# Nanobody variants against the protease Prp

The target is the ribosomal processing cysteine protease Prp from Lactobacillaceae.

Target sequence: MIETRRFNERQVSIRASGHAGFDLPGKDIVCAAVSILLEHTTQNLTSCRVNDDGINYKADVLNIDEGDKRLLRALGNTLATIAHQYPDNLSFTTKG

Starting nanobody, numbered sequentially along the chain: EVQLLESGGGLVQPGGSLRLSCAASGFNFSYSVMSWVRQAPGKGPEWVSGIPSHLLTTYYARSVEGRFTISRDNSKNTLYLQMNSLRAEDTAVYYCAKVLEYEPKGGKFEPSHRGQGTLVTVSS

In silico complex, binder last:
């Protein structure tokens, strides 16, 4: 399960949980795709702090500029597409 | 309880190679972010390398990039550091570390636990 939550114009939180969302490559093609998307996006955001305890993943994105908004929109569009095509493997929601 | 046991340190000549290992127990290694940190005599700790739990992406301090390779074997609960082209300034105690929080841009990995360390000495 993956949820993005917008708190204001400049602050977003991305949360991911469940075995399928963060398993290592080779266990689930959807899991591998999601993991790569999250890594790619968080590496390219202006300011991002990741907390990952092996069960729950949280990325806090602060000071969002226009480039960050484009990256976050691209992530959301792709996750929504994957969740539509693989509803048993991924659920994706957006709040705020 | 988190346990981390480093091994593989020793004395090596400049230009040589060593492979460090870290045996992990007491936590779910496969889903954990891991890191190597070193501490040279008389200096503070220095982050060396990090590896996130859910990708094969790896991160390195500029001082070791191109010479060191971090890797993991989740089936053996073991973290590795392959050190090549060693220099005298690489002399330090090397610590395996479990990380809960990091900043992907900038490569800052904050250890929550670390082991006892293994000494690497690079000298002629």
């Amino acid at each position: 399960m993956i949820e993005t939550r917008r708190f204001n114009e400049r602050q977003v939180s991305i949360r991911a949980s469940g075995h399928a969302g963060f398993d290592l490559p080779g266990k689930d093609i959807v899991c591998a795709a999601v993991s790569i998307l999250l890594e790619h996006t968080t590496q390219n955001l202006t300011s991002c702090r990741v907390n990952d305890d092996g069960i729950n993943y949280k990325a806090d994105v602060l000071n969002i500029d226009e480039g960050d908004k484009r990256l976050l929109r691209a992530l959301g569009n792709t996750l929504a597409t994957i969740a539509h095509q693989y509803p048993d493997n991924l659920s994706f929601t957006t709040k705020g | 309880e988190v346990q981390l046991l480093e091994s593989g340190g020793g004395l090596v000549q400049p230009g040589g190679s060593l492979r460090l290992s870290c045996a992990a127990s007491g936590f779910n290694f496969s889903y954990s972010v891991m890191s190597w940190v070193r501490q040279a005599p008389g200096k503070g700790p220095e982050w060396v390398s990090g590896i996130p739990s859910h990708l094969l992406t790896t991160y390195y301090a500029r001082s070791v990039e191109g010479r060191f390779t971090i890797s993991r074997d989740n089936s053996k609960n073991t973290l590795y550091l392959q050190m090549n082209s060693l220099r005298a300034e690489d002399t330090a105690v090397y610590y395996c570390a479990k990380v809960l929080e990091y900043e992907p841009k900038g490569g800052k990995f904050e250890p929550s636990h670390r082991g006892q360390g293994t000494l690497v000495t690079v000298s002629s």

All structures and outcomes here are computer predictions, with nothing measured in a laboratory.

## L100Y + E103G

Is this CDR3 variant predicted to bind more strongly or more weakly than the starting design, our first template?

Prediction: Far more weakly. In the template, Leu100 makes a backbone hydrogen bond with target Asp52 and rests against Asp53, while Glu103 forms a salt bridge with target Arg49. The variant cannot be placed reliably. Added bulk, lost charge or glycine's flexibility could each be responsible.

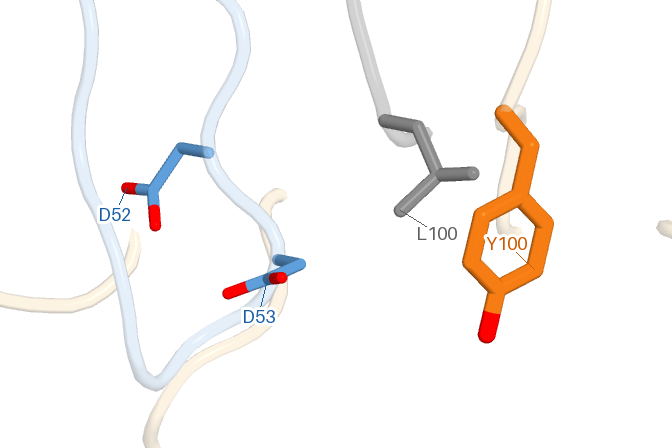
L100Y overlaid on the template's pose near target Asp52 and Asp53, with the old side chain gray, the new one orange and target residues blue. Dashes in these pictures mark polar contacts in a single prediction; the text counts only contacts that most of the models share.

## Y59H + K105W

Should we expect these mutations to leave binding intact, or change it?

Prediction: Change it, much for the worse. Tyr59 in CDR2 hydrogen-bonds to target Glu39, and Lys105 in CDR3 grazes target residues Gln43 to Thr46. No dependable complex emerges for the variant. Histidine may fall short of Glu39, or tryptophan may crowd the interface's edge.

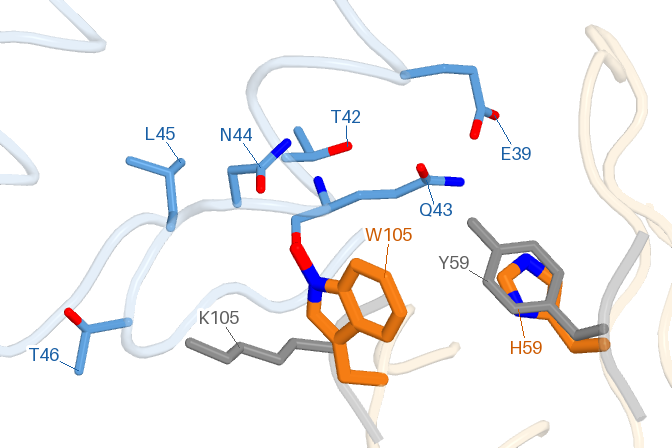
Y59H + K105W with target Glu39 and Thr42 to Thr46.

## L100R + P104N

Is this variant likely to gain or lose affinity?

Prediction: Likely to lose a great deal. Leu100 lies against target Asp53, and Pro104 against target Thr42 and Val50. With both CDR3 residues made polar, the binding arrangement becomes uncertain. Arginine might seem suited to the nearby aspartates, but losing nonpolar packing and proline's rigidity may outweigh any attraction.

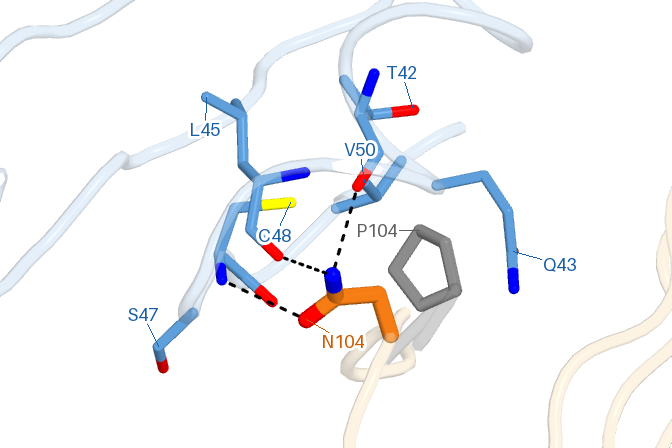
P104N among target Thr42, Gln43, Cys48 and Val50.

## H54F + L55T

Which better describes this CDR2 variant in the model: a stronger binder or a weaker one?

Prediction: A stronger one, and it becomes the template. Originally, His54 touches target Ser35, and Leu55 touches target Ser35 and Glu39. Now Phe54 covers Ser35, Ile36 and Glu39 on the target helix, its backbone hydrogen-bonding to Glu39, while Thr55 hydrogen-bonds to target Glu39 and Gln43.

The nanobody also shifts: its Tyr31 moves from target Gly54 to Cys31 and Ser35, its Pro52 meets target Glu39, and its Val33 leaves target Asp52. A closer fit to the polar helix plausibly helps, though neither mutation can be credited alone.

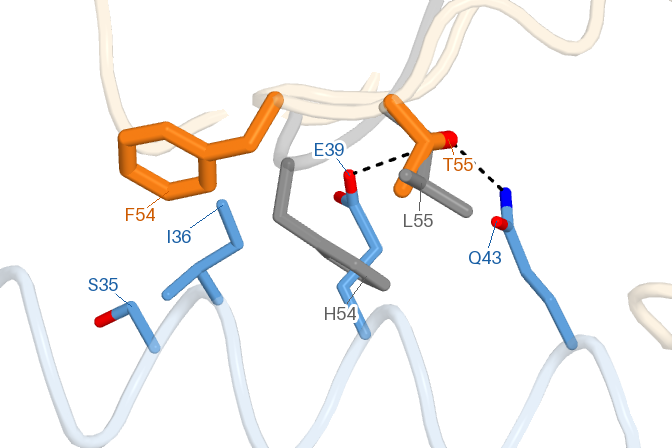
H54F + L55T with target Ser35, Ile36, Glu39 and Gln43, the old binder overlaid on the new pose.

## F54V + E101Y

Is binding expected to hold or change with this pair?

Prediction: It changes for the worse. Val54 keeps only the contact with target Ser35, giving up Ile36 and Glu39, and binder residues Pro52, Thr55 and Leu100 also lose packing. In CDR3, Tyr101 rests on target Arg49 as Glu101 does. Valine may be too small to span the helix, and tyrosine lacks a charge to complement arginine.

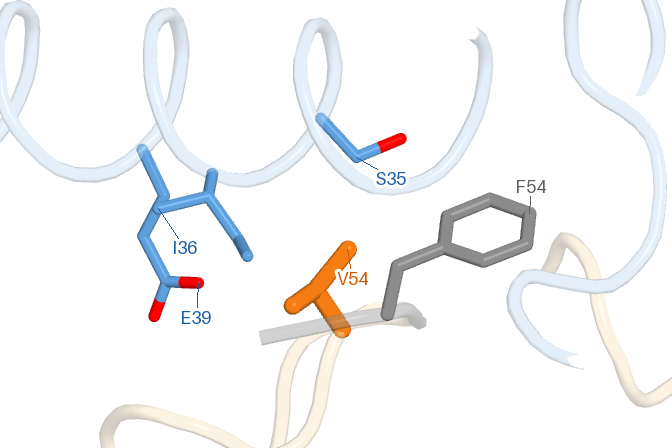
F54V with target Ser35, Ile36 and Glu39, the old binder overlaid on the new pose.

## T57L + L100D

Would you expect a gain or a loss of affinity here?

Prediction: A large loss. In the template, CDR2's Thr57 just brushes target Gln43, while Leu100 sits against target Asn51 and Asp53. The variant has no trustworthy placement. Asp100 may be repelled by target Asp52 and Asp53, although Leu57 could contribute.

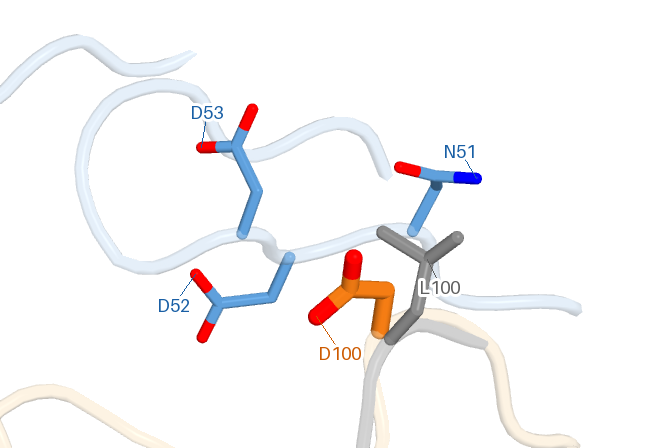
L100D beside target Asn51, Asp52 and Asp53.

## E103T + K105G

Is this variant modelled as a stronger or a weaker binder than the template?

Prediction: A much weaker one. Glu103 pairs with target Arg49, and Lys105 in this template leans on target Asn44. The variant's contacts cannot be assigned, but threonine cannot form the salt bridge, and glycine may loosen CDR3.

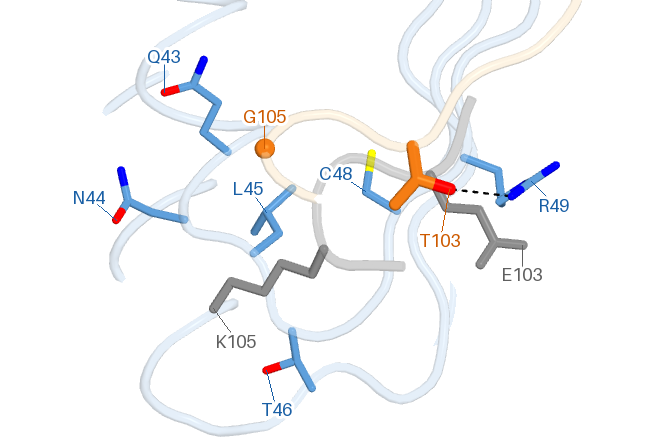
E103T + K105G near target Gln43 to Thr46, Cys48 and Arg49.

## K108Y

Should we expect K108Y to preserve binding, or alter it?

Prediction: Alter it for the better, and the mutation is carried forward. Lys108 in CDR3 puts a positive charge close to target Arg49, whereas Tyr108 packs against that arginine. Binder Glu101 also gains contact with target Asn51, and binder Lys105 with target Leu45. Exchanging charge repulsion for aromatic packing probably explains the improvement.

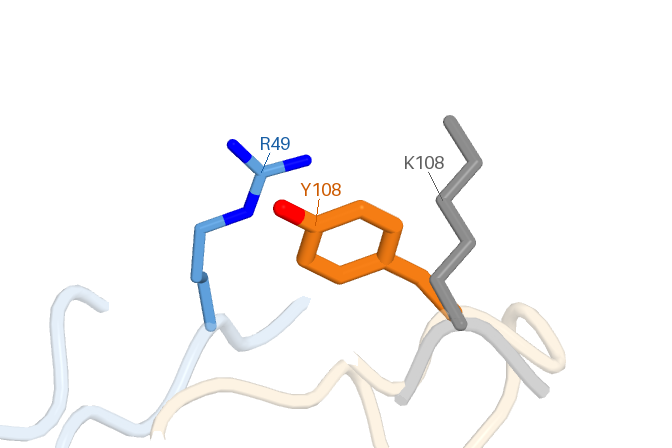
K108Y beside target Arg49.

## P52T + F54H

Is affinity likely to rise or fall with these CDR2 mutations?

Prediction: Likely to rise, making this the new template. Pro52 rests on target Glu39, whereas Thr52 only skims Glu39 and Gln43. His54 keeps the phenylalanine's contacts with target Ser35, Ile36 and Glu39, and binder Thr57 gains a hydrogen bond to target Gln43. The loop may settle better against the helix, but the mutations' separate effects are unknown.

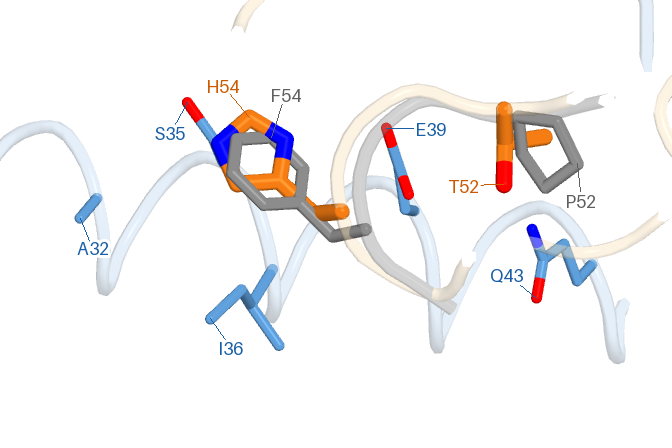
P52T + F54H along target Ala32, Ser35, Ile36, Glu39 and Gln43.

## E101D

Does E101D give a stronger or a weaker predicted binder?

Prediction: A far weaker one. Glu101 lies against target Arg49 and Asn51 and hydrogen-bonds to the latter. Aspartate keeps the charge but is one carbon shorter, and the variant finds no convincing fit. This suggests that reach matters here and negative charge alone is insufficient.

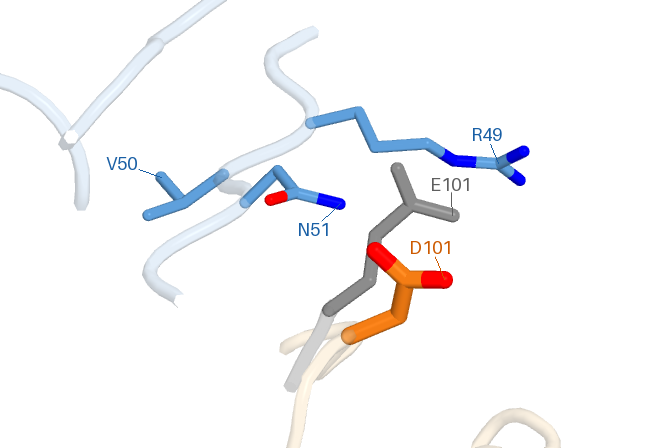
E101D overlaid on the template's pose near target Arg49, Val50 and Asn51.

## T55I + L100K

Would you expect this pair to leave binding as it is?

Prediction: No, it worsens sharply. Thr55 hydrogen-bonds to target Glu39 and Gln43, and Leu100 packs against target Asn51 and Asp53. The variant's position is unresolved. Isoleucine removes a hydroxyl and lysine puts a charge at a packing site, so either could be at fault.

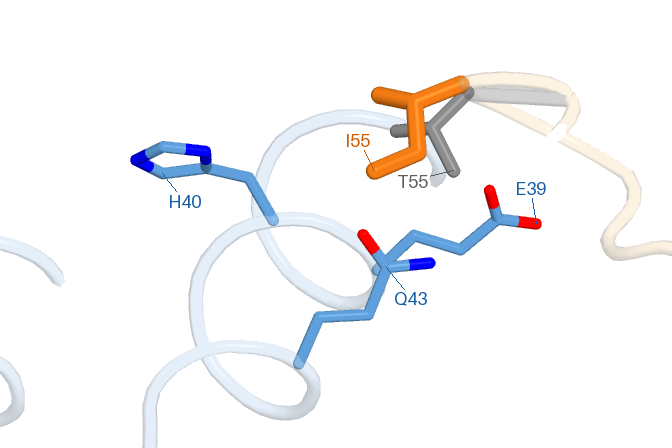
T55I overlaid on the template's pose near target Glu39, His40 and Gln43.

## K105G

Is the K105G variant likely to gain or lose affinity?

Prediction: Likely to lose heavily. Lys105 only grazes target Gln43 to Thr46, and Gly105 makes no consistent contact. The nanobody shifts, and its Tyr31 loses contact with target Ala32. Such light contacts hardly explain the size of the effect; glycine may make CDR3 too flexible.

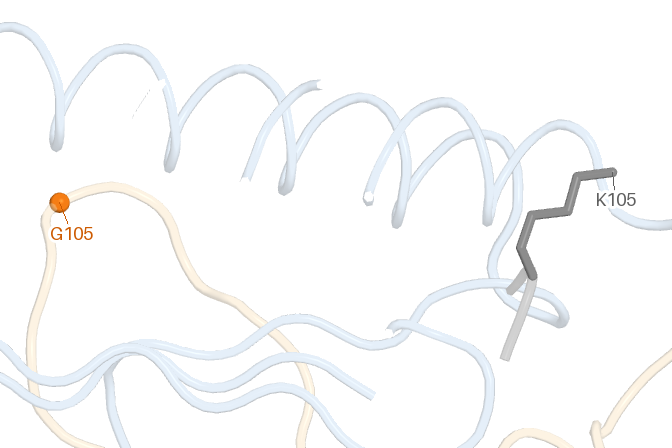
K105G with the old binder overlaid on the new pose and no target residue close enough to draw.

## H54F + K105P

Stronger or weaker: how is this variant expected to bind?

Prediction: Much more weakly. Phe54 retains histidine's helix contacts, and Pro105 brushes only target Leu45 and Thr46. The nanobody moves, and its Tyr108 comes off target Arg49. Proline may distort CDR3, though its effect is not isolated.

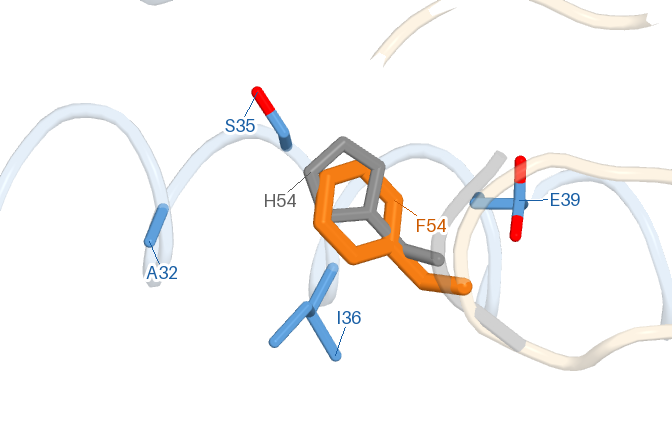
H54F beside target Ala32, Ser35, Ile36 and Glu39.

## L100K + P104M

Should binding be expected to stay the same, or change?

Prediction: Change, greatly for the worse. Leu100 contacts target Asn51 to Asp53, while Pro104 nestles among target Thr42, Gln43, Cys48 and Val50, between helix and strand. The variant yields no reliable complex. Long, flexible side chains may fit these sites poorly.

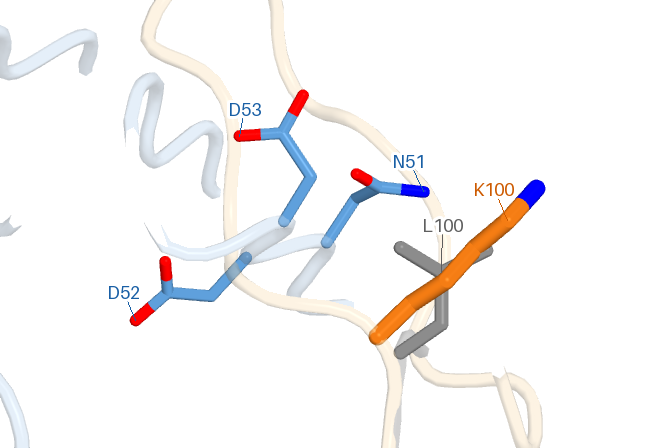
L100K overlaid on the template's pose near target Asn51, Asp52 and Asp53.

## H54F + E101Y

Is a gain or a loss of affinity more likely for this pair?

Prediction: A loss. Phe54 again preserves the helix contacts. Tyr101 still touches target Arg49 and Asn51 but lacks glutamate's hydrogen bond to Asn51. Binder Thr52 gains packing on target Glu39, while binder Ser53 loses a hydrogen bond to it and binder Tyr108 leaves target Arg49. These lost interactions may account for the decline.

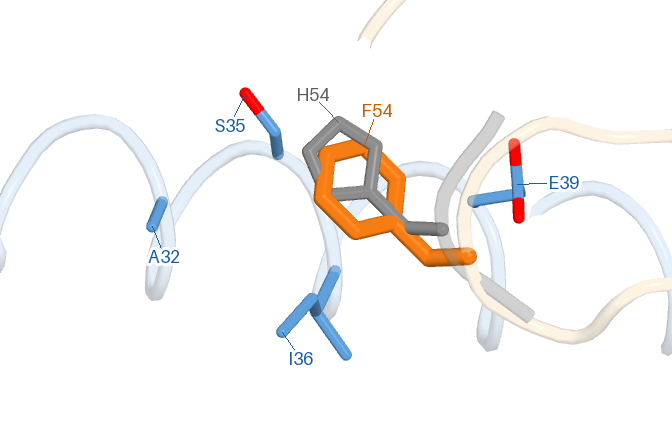
H54F with target Ala32, Ser35, Ile36 and Glu39.

## L100V + K105L

Is this variant computed to be a stronger or a weaker binder?

Prediction: A weaker one. Val100 keeps the backbone bond to target Asp52 but packs against Asp52 and Asp53 instead of Asn51 and Asp53. Leu105 grazes the same residues as lysine. In the binder, Glu101 loses its hold on target Asn51 and Tyr31 leaves target Ala32, although Thr52 gains packing on target Glu39. Poorer coverage of Asn51 is a plausible cause.

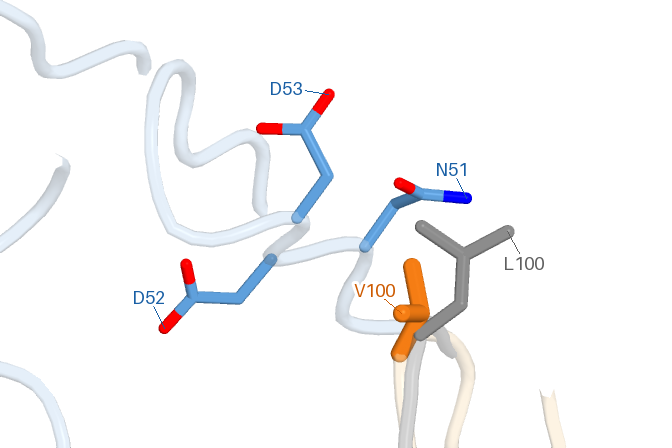
L100V beside target Asn51, Asp52 and Asp53.

## Y102W + P104W

Should we expect two tryptophans in CDR3 to leave binding intact, or change it?

Prediction: Change it, much for the worse. Tyr102 lies against target Val50 and pairs with its backbone, and Pro104 occupies the adjoining space beside the helix. The variant cannot be positioned with confidence. The larger rings may prevent the close approach that backbone pairing needs.

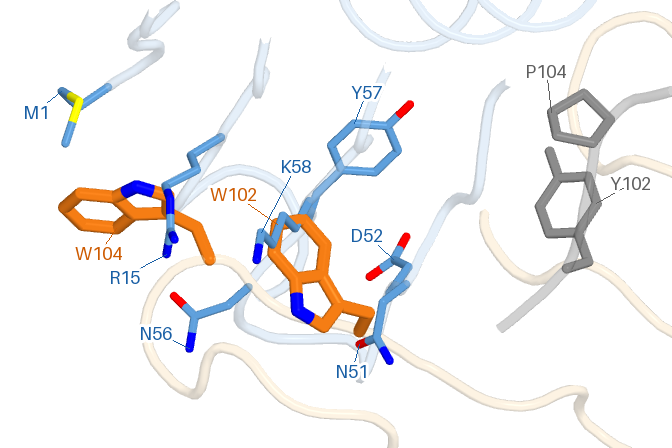
Y102W + P104W overlaid on the template's pose, with target residues including Asn51, Asp52 and Tyr57.

## T55I

Is T55I alone likely to gain or lose affinity?

Prediction: Likely neither; affinity probably holds, and the template stays. Ile55 keeps the backbone bond to target Glu39 but trades threonine's side-chain bonds to Glu39 and Gln43 for packing on target Glu39 and His40. Binder Thr52 gains packing and a hydrogen bond with Glu39 as binder Ser53 loses a bond to it. These exchanges seem to balance, which points to L100K as the main liability in T55I + L100K.

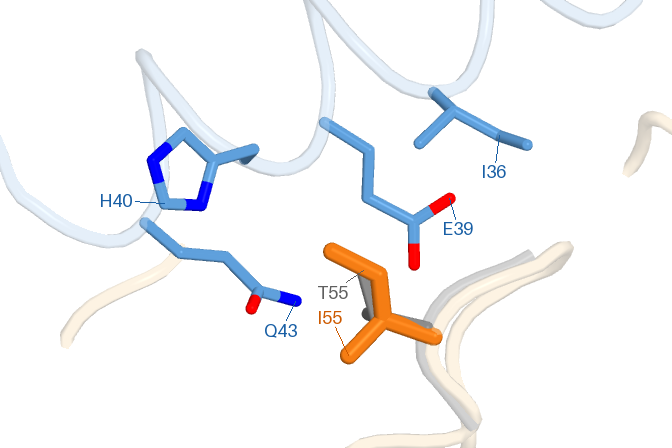
T55I among target Ile36, Glu39, His40 and Gln43.

## The best design: P52T + L55T + K108Y

Final sequence: EVQLLESGGGLVQPGGSLRLSCAASGFNFSYSVMSWVRQAPGKGPEWVSGITSHTLTTYYARSVEGRFTISRDNSKNTLYLQMNSLRAEDTAVYYCAKVLEYEPKGGYFEPSHRGQGTLVTVSS

This design, with position 54 back at histidine, is predicted to bind far better than the start. Confidence in its modelled interface is moderate.

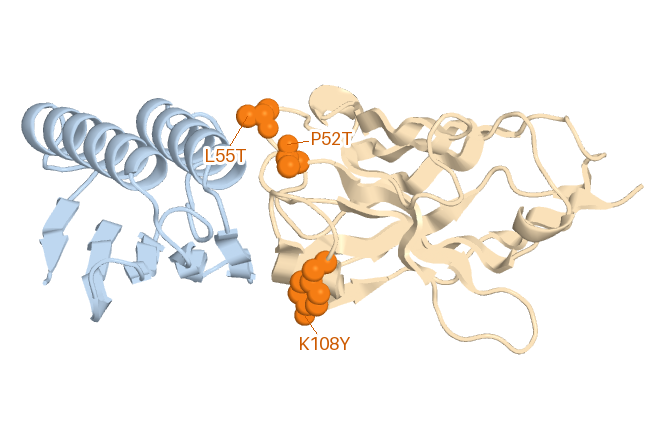
The final complex, with the target pale blue, the binder pale orange and the side chains of P52T + L55T + K108Y as orange spheres.

## What this target wants from a binder

The predictions favor a CDR3 that pairs with the target strand through the backbones of Leu100 and Tyr102. They prefer leucine at 100, glutamate's reach at 101, an acidic residue at 103 and compact proline at 104, although only 101 is tested alone. Beside target Arg49, binder position 108 does better with tyrosine than lysine.

Along the target helix, they favor binder Tyr31 and a ring at 54 for packing, with small polar residues at 52, 53, 55 and 57 around target Glu39 and Gln43. Position 55 also accepts isoleucine.

In the binder, they argue against charge at 100, aspartate or tyrosine at 101, added bulk at 102 and 104, and glycine or possibly proline at 105, a position that seems to matter despite making little contact.